User: The target is an RcnB family protein from Phenylobacterium sp., possibly one domain of it, and the binder is a nanobody.
Target sequence: APQHWQAGRSPTVFQSQARFHAGGYRPPQGYYARSWGYGQFLPRTWFARNYWLSDFLDFGLPYPPPGFTWVRVGPDALMIDQYSGRIVQVVRGIFW
Starting nanobody sequence: EVQLVESGGGLVQAGGSLRLSCVASGIIISSNTLAWYRQPPGNERDWVATIIGDYTLYADSVKGRFTVSRDNAKNTLYLQMNSLEPEDTATYYCWDATRKIWGQGTLVTVSS

In silico complex, binder last:
Amino acid sequence: APQHWQAGRSPTVFQSQARFHAGGYRPPQGYYARSWGYGQFLPRTWFARNYWLSDFLDFGLPYPPPGFTWVRVGPDALMIDQYSGRIVQVVRGIFW
Amino acid sequence: EVQLVESGGGLVQAGGSLRLSCVASGIIISSNTLAWYRQPPGNERDWVATIIGDYTLYADSVKGRFTVSRDNAKNTLYLQMNSLEPEDTATYYCWDATRKIWGQGTLVTVSS
Repeated sequence: APQHWQAGRSPTVFQSQARFHAGGYRPPQGYYARSWGYGQFLPRTWFARNYWLSDFLDFGLPYPPPGFTWVRVGPDALMIDQYSGRIVQVVRGIFW
Repeated sequence: EVQLVESGGGLVQAGGSLRLSCVASGIIISSNTLAWYRQPPGNERDWVATIIGDYTLYADSVKGRFTVSRDNAKNTLYLQMNSLEPEDTATYYCWDATRKIWGQGTLVTVSS
């Protein structure tokens, strides 16, 4: 595991010890800061292709299984089912 | 040196069960995203199952028959395979998605 990760309260939710400046982020229309969690579903506009982290390796994020992708939501990276938006992993506080 | 070593493969009759193990050395796998893939003869590797913390994900073809688990004290990933079918015949590989490391594979042959 990346040494800068620590387990949160849930085994699928982690707090990042490192933060990355990843410019070019534009929050989706209607964005509110909130803590998204395991098992919740992102609204479809929040995981449109432009929020997908194709460069997830640069942030030390693991390779997702087929049908899943990493997306940025504010300061967090979320692994989601790319069709439904169901959240299966959260890395909190990885971006600034 | 980081290694993943699979074991537990073999010949089994249809309807049977096998438990595969993947022992990690040189790393601690407790927080890693780990997966099982399989490569049927003459085909590409297909995803089987992934474990993230306590959360598990399965390909549709194995859901309900296979169970992935992790024993952090033993630094070992498991795949329990029940109700095996001839179509499950493949070399099974352990994959650490965090470090992008493959094991060498263990062969499972399911005879009818």
Where does the nanobody sit?

Advisor: Mostly on proline-rich loops and a neighbouring strand surface of the target. Numbering runs straight along each chain, not by an antibody scheme. From CDR2, the binder's T50 rests on the target's P65, I52 on M79 and Q89, D54 on P11, Y55 on Y38 and V88, and L57 on F68. W47, in the framework, covers P65 and P66. T33 in CDR1 meets P62. In CDR3, W95 and A97 sit against Y63, with a backbone-to-backbone hydrogen bond from A97, while K100 reaches the target's L57. These structures are computed, and the binding outcomes are inferred from interface scores on them; nothing here is measured.

User: Start with Y55 in CDR2, which lies on the target's Y38 and V88. Is the Y55M variant a stronger or weaker binder than the working design?

Advisor: Neither; it is predicted to be about on par, so Y55 stays. M55 still covers the target's Y38 and V88, though the binder's K100 loses its contact with the target's L57. A flexible, greasy side chain probably replaces the aromatic ring well enough here.

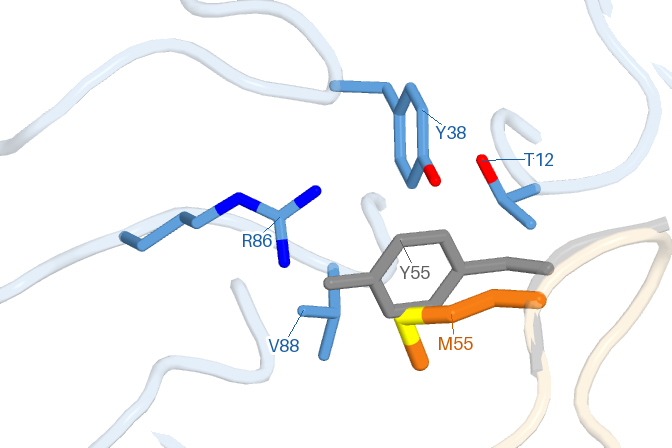
Close-up of Y55M near the target's T12, Y38, R86 and V88, with the old side chain gray, the new one orange and the target blue. Dashes in these pictures mark polar contacts in a single prediction; only those that persist from model to model count as bonds in the text.

User: Same position, larger ring: is Y55W favourable or unfavourable for binding?

Advisor: Unfavourable, by prediction, and the working design is unchanged. Y55 rests on the target's Y38 and V88, but with W55 the model settles on no reliable placement. The bulk of tryptophan may be too much for this spot.

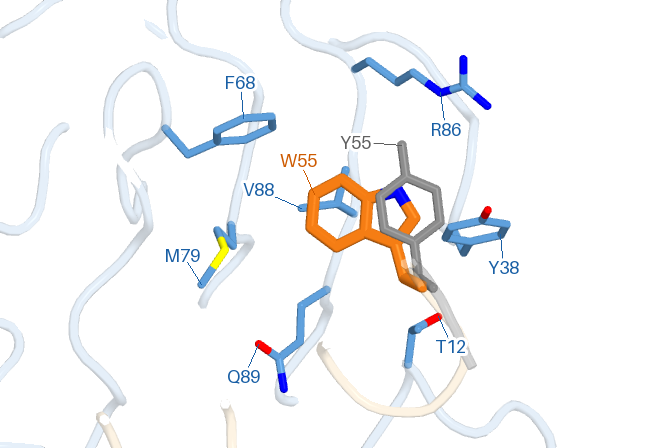
Close-up of Y55W laid onto the earlier design's pose, with the target's Y38, F68, R86 and V88 among the residues drawn.

User: Further along CDR2, L57 touches the target's F68. Does L57I improve or worsen binding to the target?

Advisor: It improves predicted binding, and I57 is carried forward. I57 keeps the contact with the target's F68 and adds one with P65, while K100 loses its contact with the target's L57. The branched side chain plausibly fills the space between ring and proline better than leucine does.

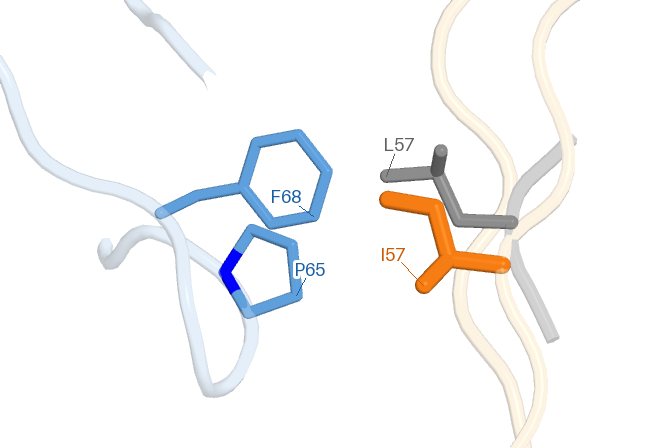
Close-up of L57I beside the target's P65 and F68.

User: D54, also in CDR2, only grazes the target's T12 and Y38 in the working design. Does D54I weaken binding?

Advisor: Yes, by a wide margin in the prediction, so D54 stays. Its contacts are light, yet with I54 the complex has no dependable pose. Losing a charge and gaining a greasy surface may unsettle the loop in this context, but such slight contacts don't explain so large a drop.

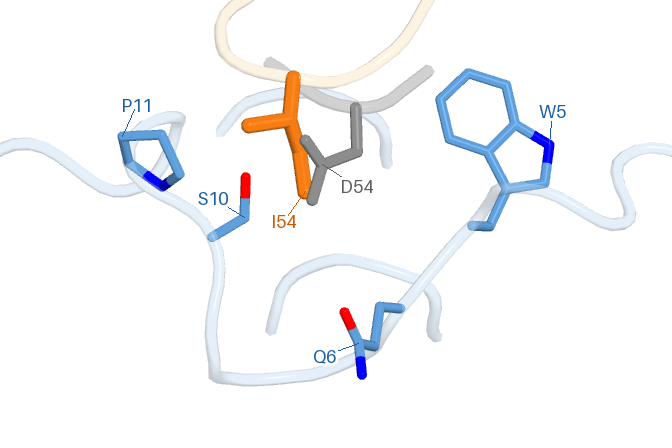
Close-up of D54I with the target's W5, Q6, S10 and P11.

User: Now a triple candidate, S31H/G53N/Y55L, with one substitution in CDR1 and two in CDR2. What is your best estimate: does it strengthen, weaken or preserve binding?

Advisor: It weakens binding, by this estimate, and none of the three is kept. H31 brushes the target's P11 and F14, where S31 brushes F14 alone, and N53 gains firmer contact with P11 and T12. L55, however, holds only V88, where Y55 also covers Y38 and F68. That lost aromatic coverage may outweigh the gains, though the three changes are not separated.

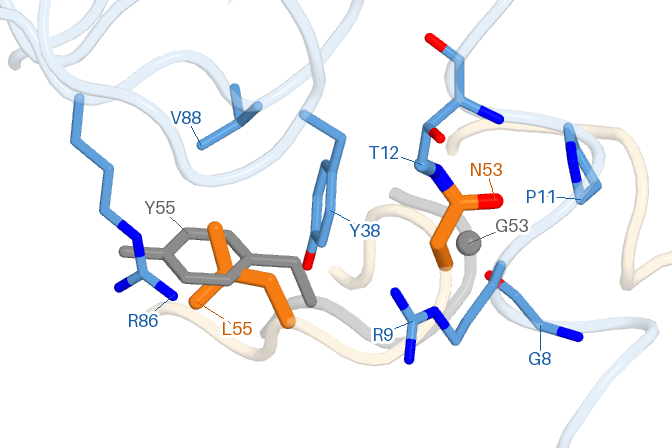
Close-up of Y55L and G53N, with the target's P11, T12, Y38 and V88 among the residues drawn.

User: Another CDR2 triple, I52F/Y55F/I57L. Is this variant a stronger or weaker binder than the working design?

Advisor: Much weaker, as predicted, so I52, Y55 and I57 remain. In the working design I52 covers the target's P65, M79 and Q89, Y55 covers Y38, F68 and V88, and I57 covers P65 and F68. None of the replacements has a trustworthy placement. A larger ring at 52 may crowd the site, but the candidate cannot show which substitution does the damage.

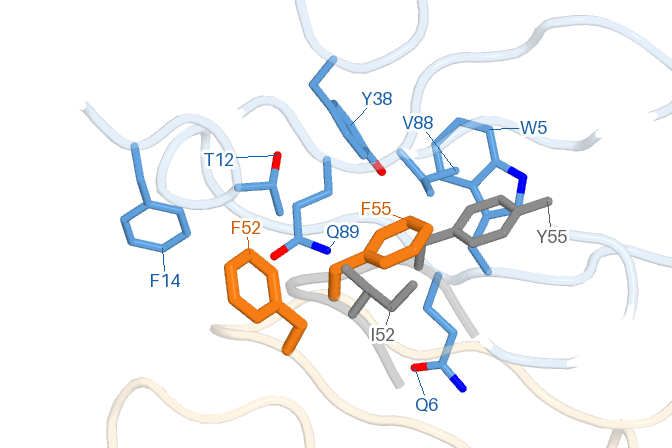
Close-up of Y55F and I52F, with the target's T12, F14, Y38, V88 and Q89 among the residues drawn.

User: Back to position 55, this time with an acid. Is Y55E favourable or unfavourable for binding?

Advisor: Favourable, by prediction, and E55 joins the working design. It forms a salt bridge with the target's R86 and a hydrogen bond to Y38, while still lying against Y38 and V88. The cost is Y55's contact with F68, along with the contacts I52 and I57 make with P65. Pairing opposite charges likely repays that loss.

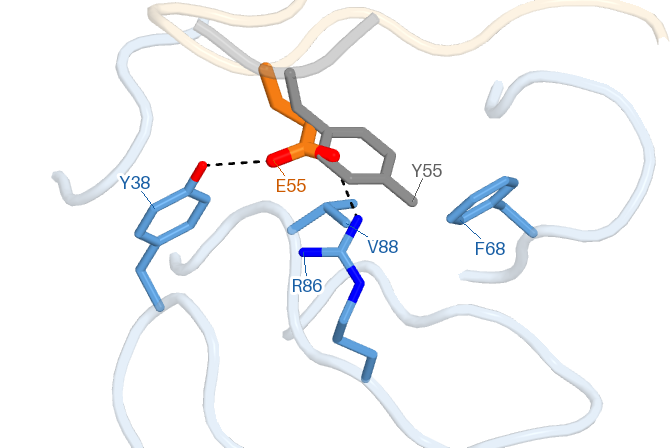
Close-up of Y55E with the target's Y38, F68, R86 and V88.

User: I52 sits in CDR2 against the target's M79 and Q89. Does I52R improve or worsen binding to the target?

Advisor: It worsens predicted binding severely, and I52 stays. I52 offers the target's M79 a greasy partner; with R52 the pose is no longer reliable. A long, charged side chain is probably a poor match for that largely nonpolar contact.

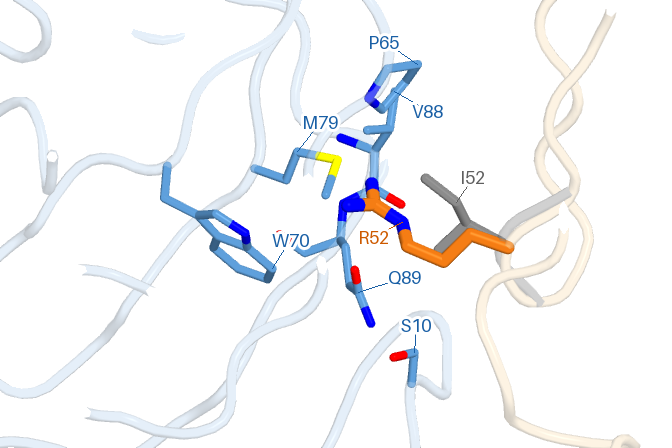
Close-up of I52R laid onto the earlier design's pose, with the target's P65, M79, V88 and Q89 among the residues drawn.

User: Next is S31T/N32V/R99S, two substitutions in CDR1 and one in CDR3. Does this combination weaken binding?

Advisor: Yes, it is predicted to, and the working design keeps all three original residues. The backbone-to-backbone hydrogen bond at position 31 moves from the target's S10 to R9. N32 skims G8, R9 and S10, whereas V32 skims only G8, and S99 loses the light touch R99 has on G8. Less contact along this stretch fits the result, but no single change can be blamed.

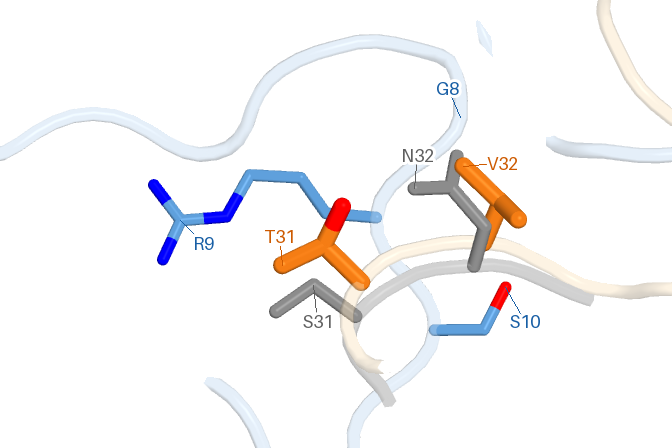
Close-up of S31T and N32V with the target's G8, R9 and S10.

User: In CDR3, A97 shares a backbone-to-backbone hydrogen bond with the target's Y63. What is your best estimate for A97Y: does it strengthen, weaken or preserve binding?

Advisor: It weakens binding greatly, by this estimate, so A97 stays. With Y97 in place, the model no longer gives a dependable pose for that pairing with the target's Y63. The likeliest reason is size: a bulky ring where the backbones run close together.

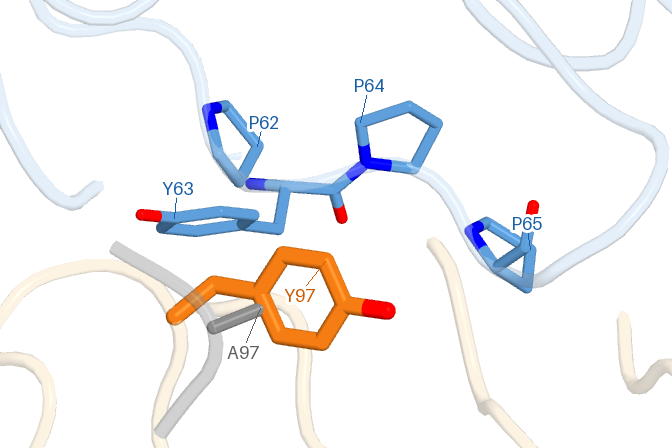
Close-up of A97Y laid onto the earlier design's pose, with the target's P62, Y63, P64 and P65.

User: T33I/I52R/I57T changes one CDR1 residue and two in CDR2. Is this variant a stronger or weaker binder than the working design?

Advisor: Far weaker, by prediction, and nothing is carried forward. T33 hydrogen-bonds to the target's S10 and rests on P62, I52 covers M79 and Q89, and I57 covers F68; all three replacements lack a reliable placement. R52 alone already fares very badly, so it may be enough to account for this, leaving T33I and I57T unjudged.

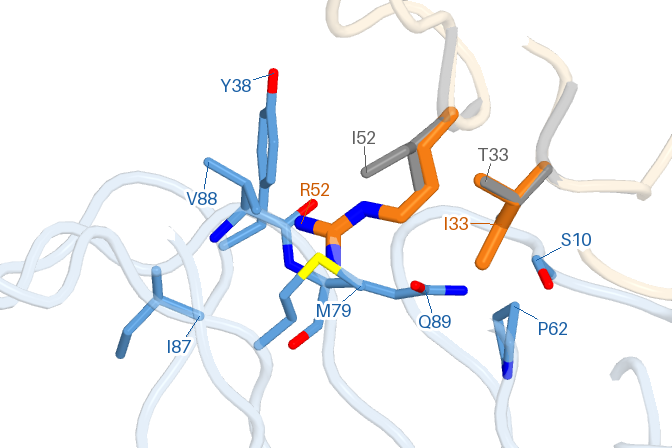
Close-up of I52R and T33I laid onto the earlier design's pose, with the target's S10, P62, M79 and Q89 among the residues drawn.

User: How about N32Q/T98L/K100I, one substitution in CDR1 and two in CDR3: favourable or unfavourable for binding?

Advisor: Very unfavourable, by prediction, and the working design stands. N32 lightly touches the target's G8, R9 and S10, T98 rests on G8 and P62, and K100 on Y63. The model cannot place the replacements with confidence. Larger side chains at 32 and 98 may strain a close fit, but the contacts don't say which change matters.

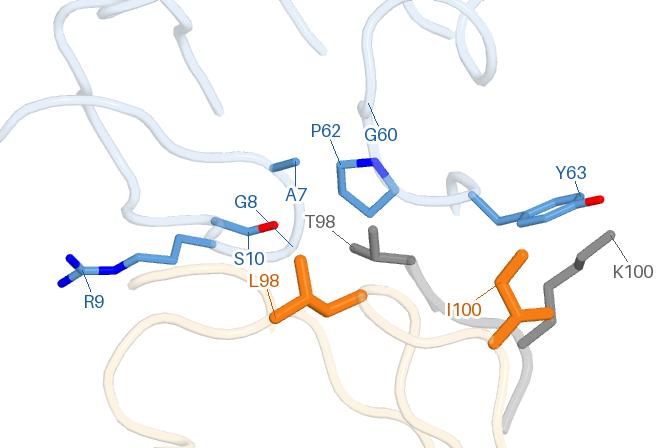
Close-up of K100I and T98L laid onto the earlier design's pose, with the target's G8, P62 and Y63 among the residues drawn.

User: G53A/D54I/K100A revisits D54I, now beside E55, with a second CDR2 substitution and one in CDR3. Does it improve or worsen binding to the target?

Advisor: It improves predicted binding, and all three substitutions are carried forward. I54 covers the target's P11, T12 and Y38, in place of a hydrogen bond from D54's backbone to T12. A53 settles on T12, and I52 and I57 regain P65. In exchange, A100 only grazes Y63, and E55 gives up its packing on V88. More greasy contact with the target's loops plausibly helps. D54I alone does very badly when Y55 is present, so its value seems to depend on its surroundings, and the credit here is shared.

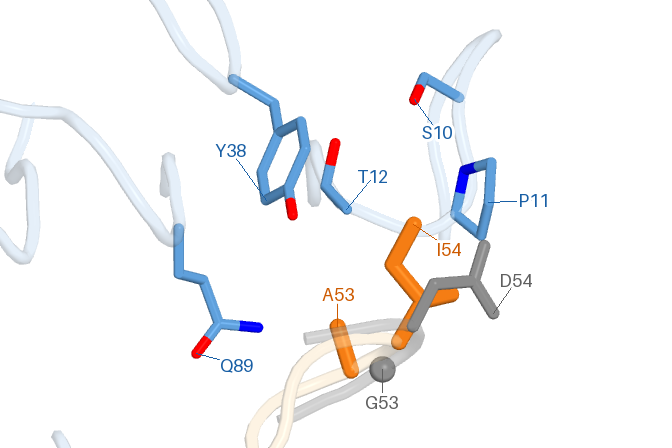
Close-up of D54I and G53A with the target's S10, P11, T12, Y38 and Q89.

User: T33 in CDR1 rests on the target's P62. Does T33A weaken binding?

Advisor: Yes, the prediction is weaker, and T33 stays. A33 still touches the target's P62, but the nanobody as a whole shifts on the target. A smaller, nonpolar side chain may hold this spot less firmly, though the listed contact alone does not explain the loss.

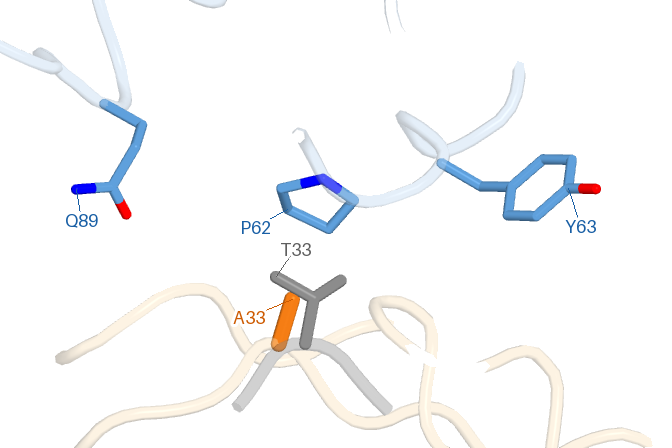
Close-up of T33A with the target's P62, Y63 and Q89.

User: Consider I52W/W95E/A97S, one CDR2 substitution and two in CDR3. Your best estimate: does it strengthen, weaken or preserve binding?

Advisor: It weakens binding drastically, by this estimate, and the working design is unchanged. I52 covers the target's P65, M79 and Q89, W95 lies on Y63, and A97 pairs with Y63 through the backbone. With the replacements, none of this has a dependable pose. Swapping an aromatic for an acid against the target's Y63 looks costly, as does extra bulk at 52, but the effects are not separated.

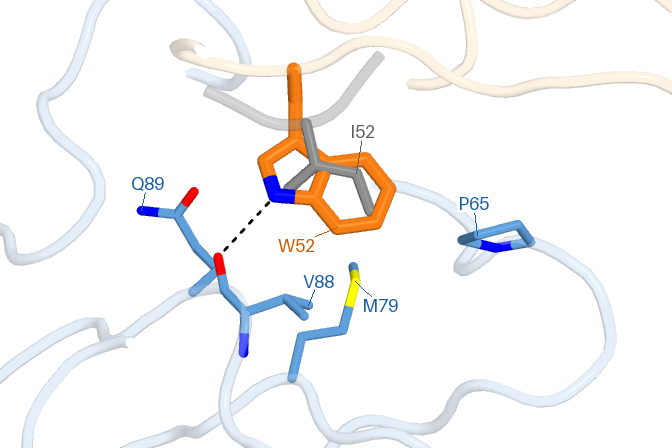
Close-up of I52W with the target's P65, M79, V88 and Q89.

User: E55 now bridges to the target's R86. If its charge is reversed, is the E55K variant a stronger or weaker binder than the working design?

Advisor: Much weaker, by prediction, so E55 stays. K55 touches the target's T12 and Y38, but the salt bridge with R86 and the hydrogen bond to Y38 are gone. The whole pose shifts: W47 leaves P65 and P66, T33 moves from P62 to P65, and the binder's Y37 picks up P66. Two positive charges facing each other would be expected to repel.

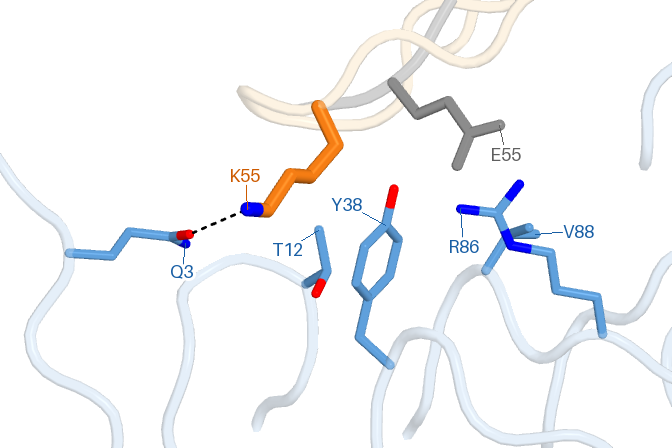
Close-up of E55K with the target's Q3, T12, Y38, R86 and V88.

User: And with no side chain there at all: is E55G favourable or unfavourable for binding?

Advisor: Strongly unfavourable, by prediction, and E55 is retained. Glycine has nothing with which to replace the salt bridge to the target's R86 or the hydrogen bond to Y38, and the pose loses its reliability.

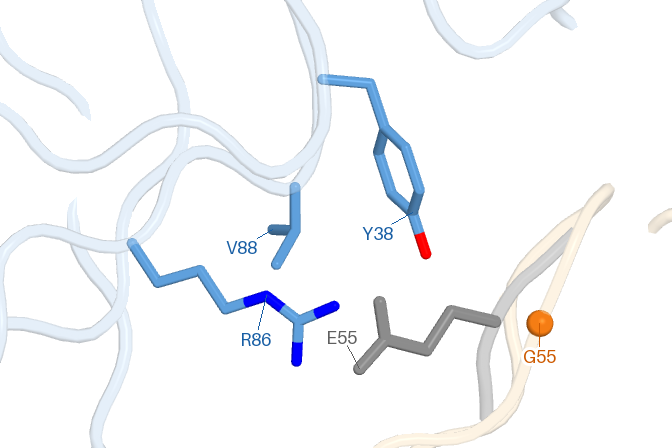
Close-up of E55G with the target's Y38, R86 and V88.

User: T50W/E55D/W95V keeps an acid at 55 but also changes T50 in CDR2 and W95 in CDR3. Does it improve or worsen binding to the target?

Advisor: It worsens predicted binding by a large margin, and none of it is kept. T50 rests on the target's P65, E55 holds R86 and Y38, and W95 lies on Y63; their replacements have no trustworthy placement. D55 keeps the charge on a shorter side chain, W50 adds bulk and V95 removes an aromatic ring, any of which could hurt.

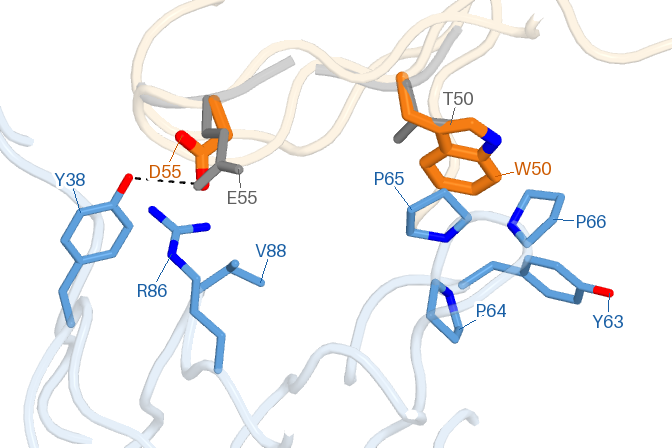
Close-up of T50W and E55D, with the target's Y38, P65, P66 and R86 among the residues drawn.

User: Which design is best overall, and what sets it apart from the start?

Advisor: The best is the working design carrying G53A/D54I/Y55E/L57I/K100A, predicted to bind far better than the start.
Final nanobody sequence: EVQLVESGGGLVQAGGSLRLSCVASGIIISSNTLAWYRQPPGNERDWVATIIAIETIYADSVKGRFTVSRDNAKNTLYLQMNSLEPEDTATYYCWDATRAIWGQGTLVTVSS
Its modelled interface is confident. Besides the CDR2 contacts already described, S31 pairs backbone to backbone with the target's A1, and N32's side chain hydrogen-bonds to A1's backbone.

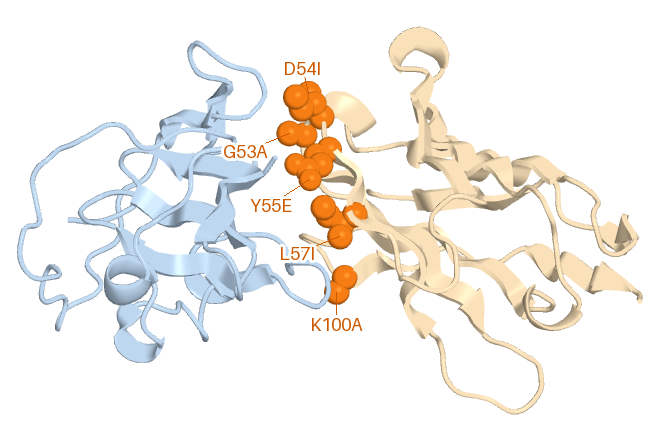
The whole final complex, with the target pale blue, the binder pale orange and the side chains that differ from the start shown as orange spheres.

User: So what does this target want from a binder?

Advisor: The predictions favor a CDR2 that is mostly greasy, with one well-placed acid. Position 55 is the clearest case: glutamate suits the target's R86 and Y38, while lysine and glycine fail badly. Tyrosine and methionine are workable but lesser choices, and tryptophan is worse. Aspartate fails only in company, so it remains open.

Position 52 favors isoleucine against M79, Q89 and P65. Arginine alone is very poor there, and the candidates carrying phenylalanine or tryptophan also fail, so charge and probably bulk are best avoided. At 57, isoleucine is preferred to leucine beside F68 and P65. At 54, isoleucine can work against P11, T12 and Y38, but only the combination with E55, A53 and A100 supports it.

Around the target's P62 and Y63, the predictions favor keeping T33, a small A97 and probably the aromatic W95, which is replaced only within failed combinations. W47 and T50 cover the prolines at P65 and P66; W47 is never varied, and T50 only in company, so their roles are inferred from contacts. Whether any of these designs really binds remains unknown.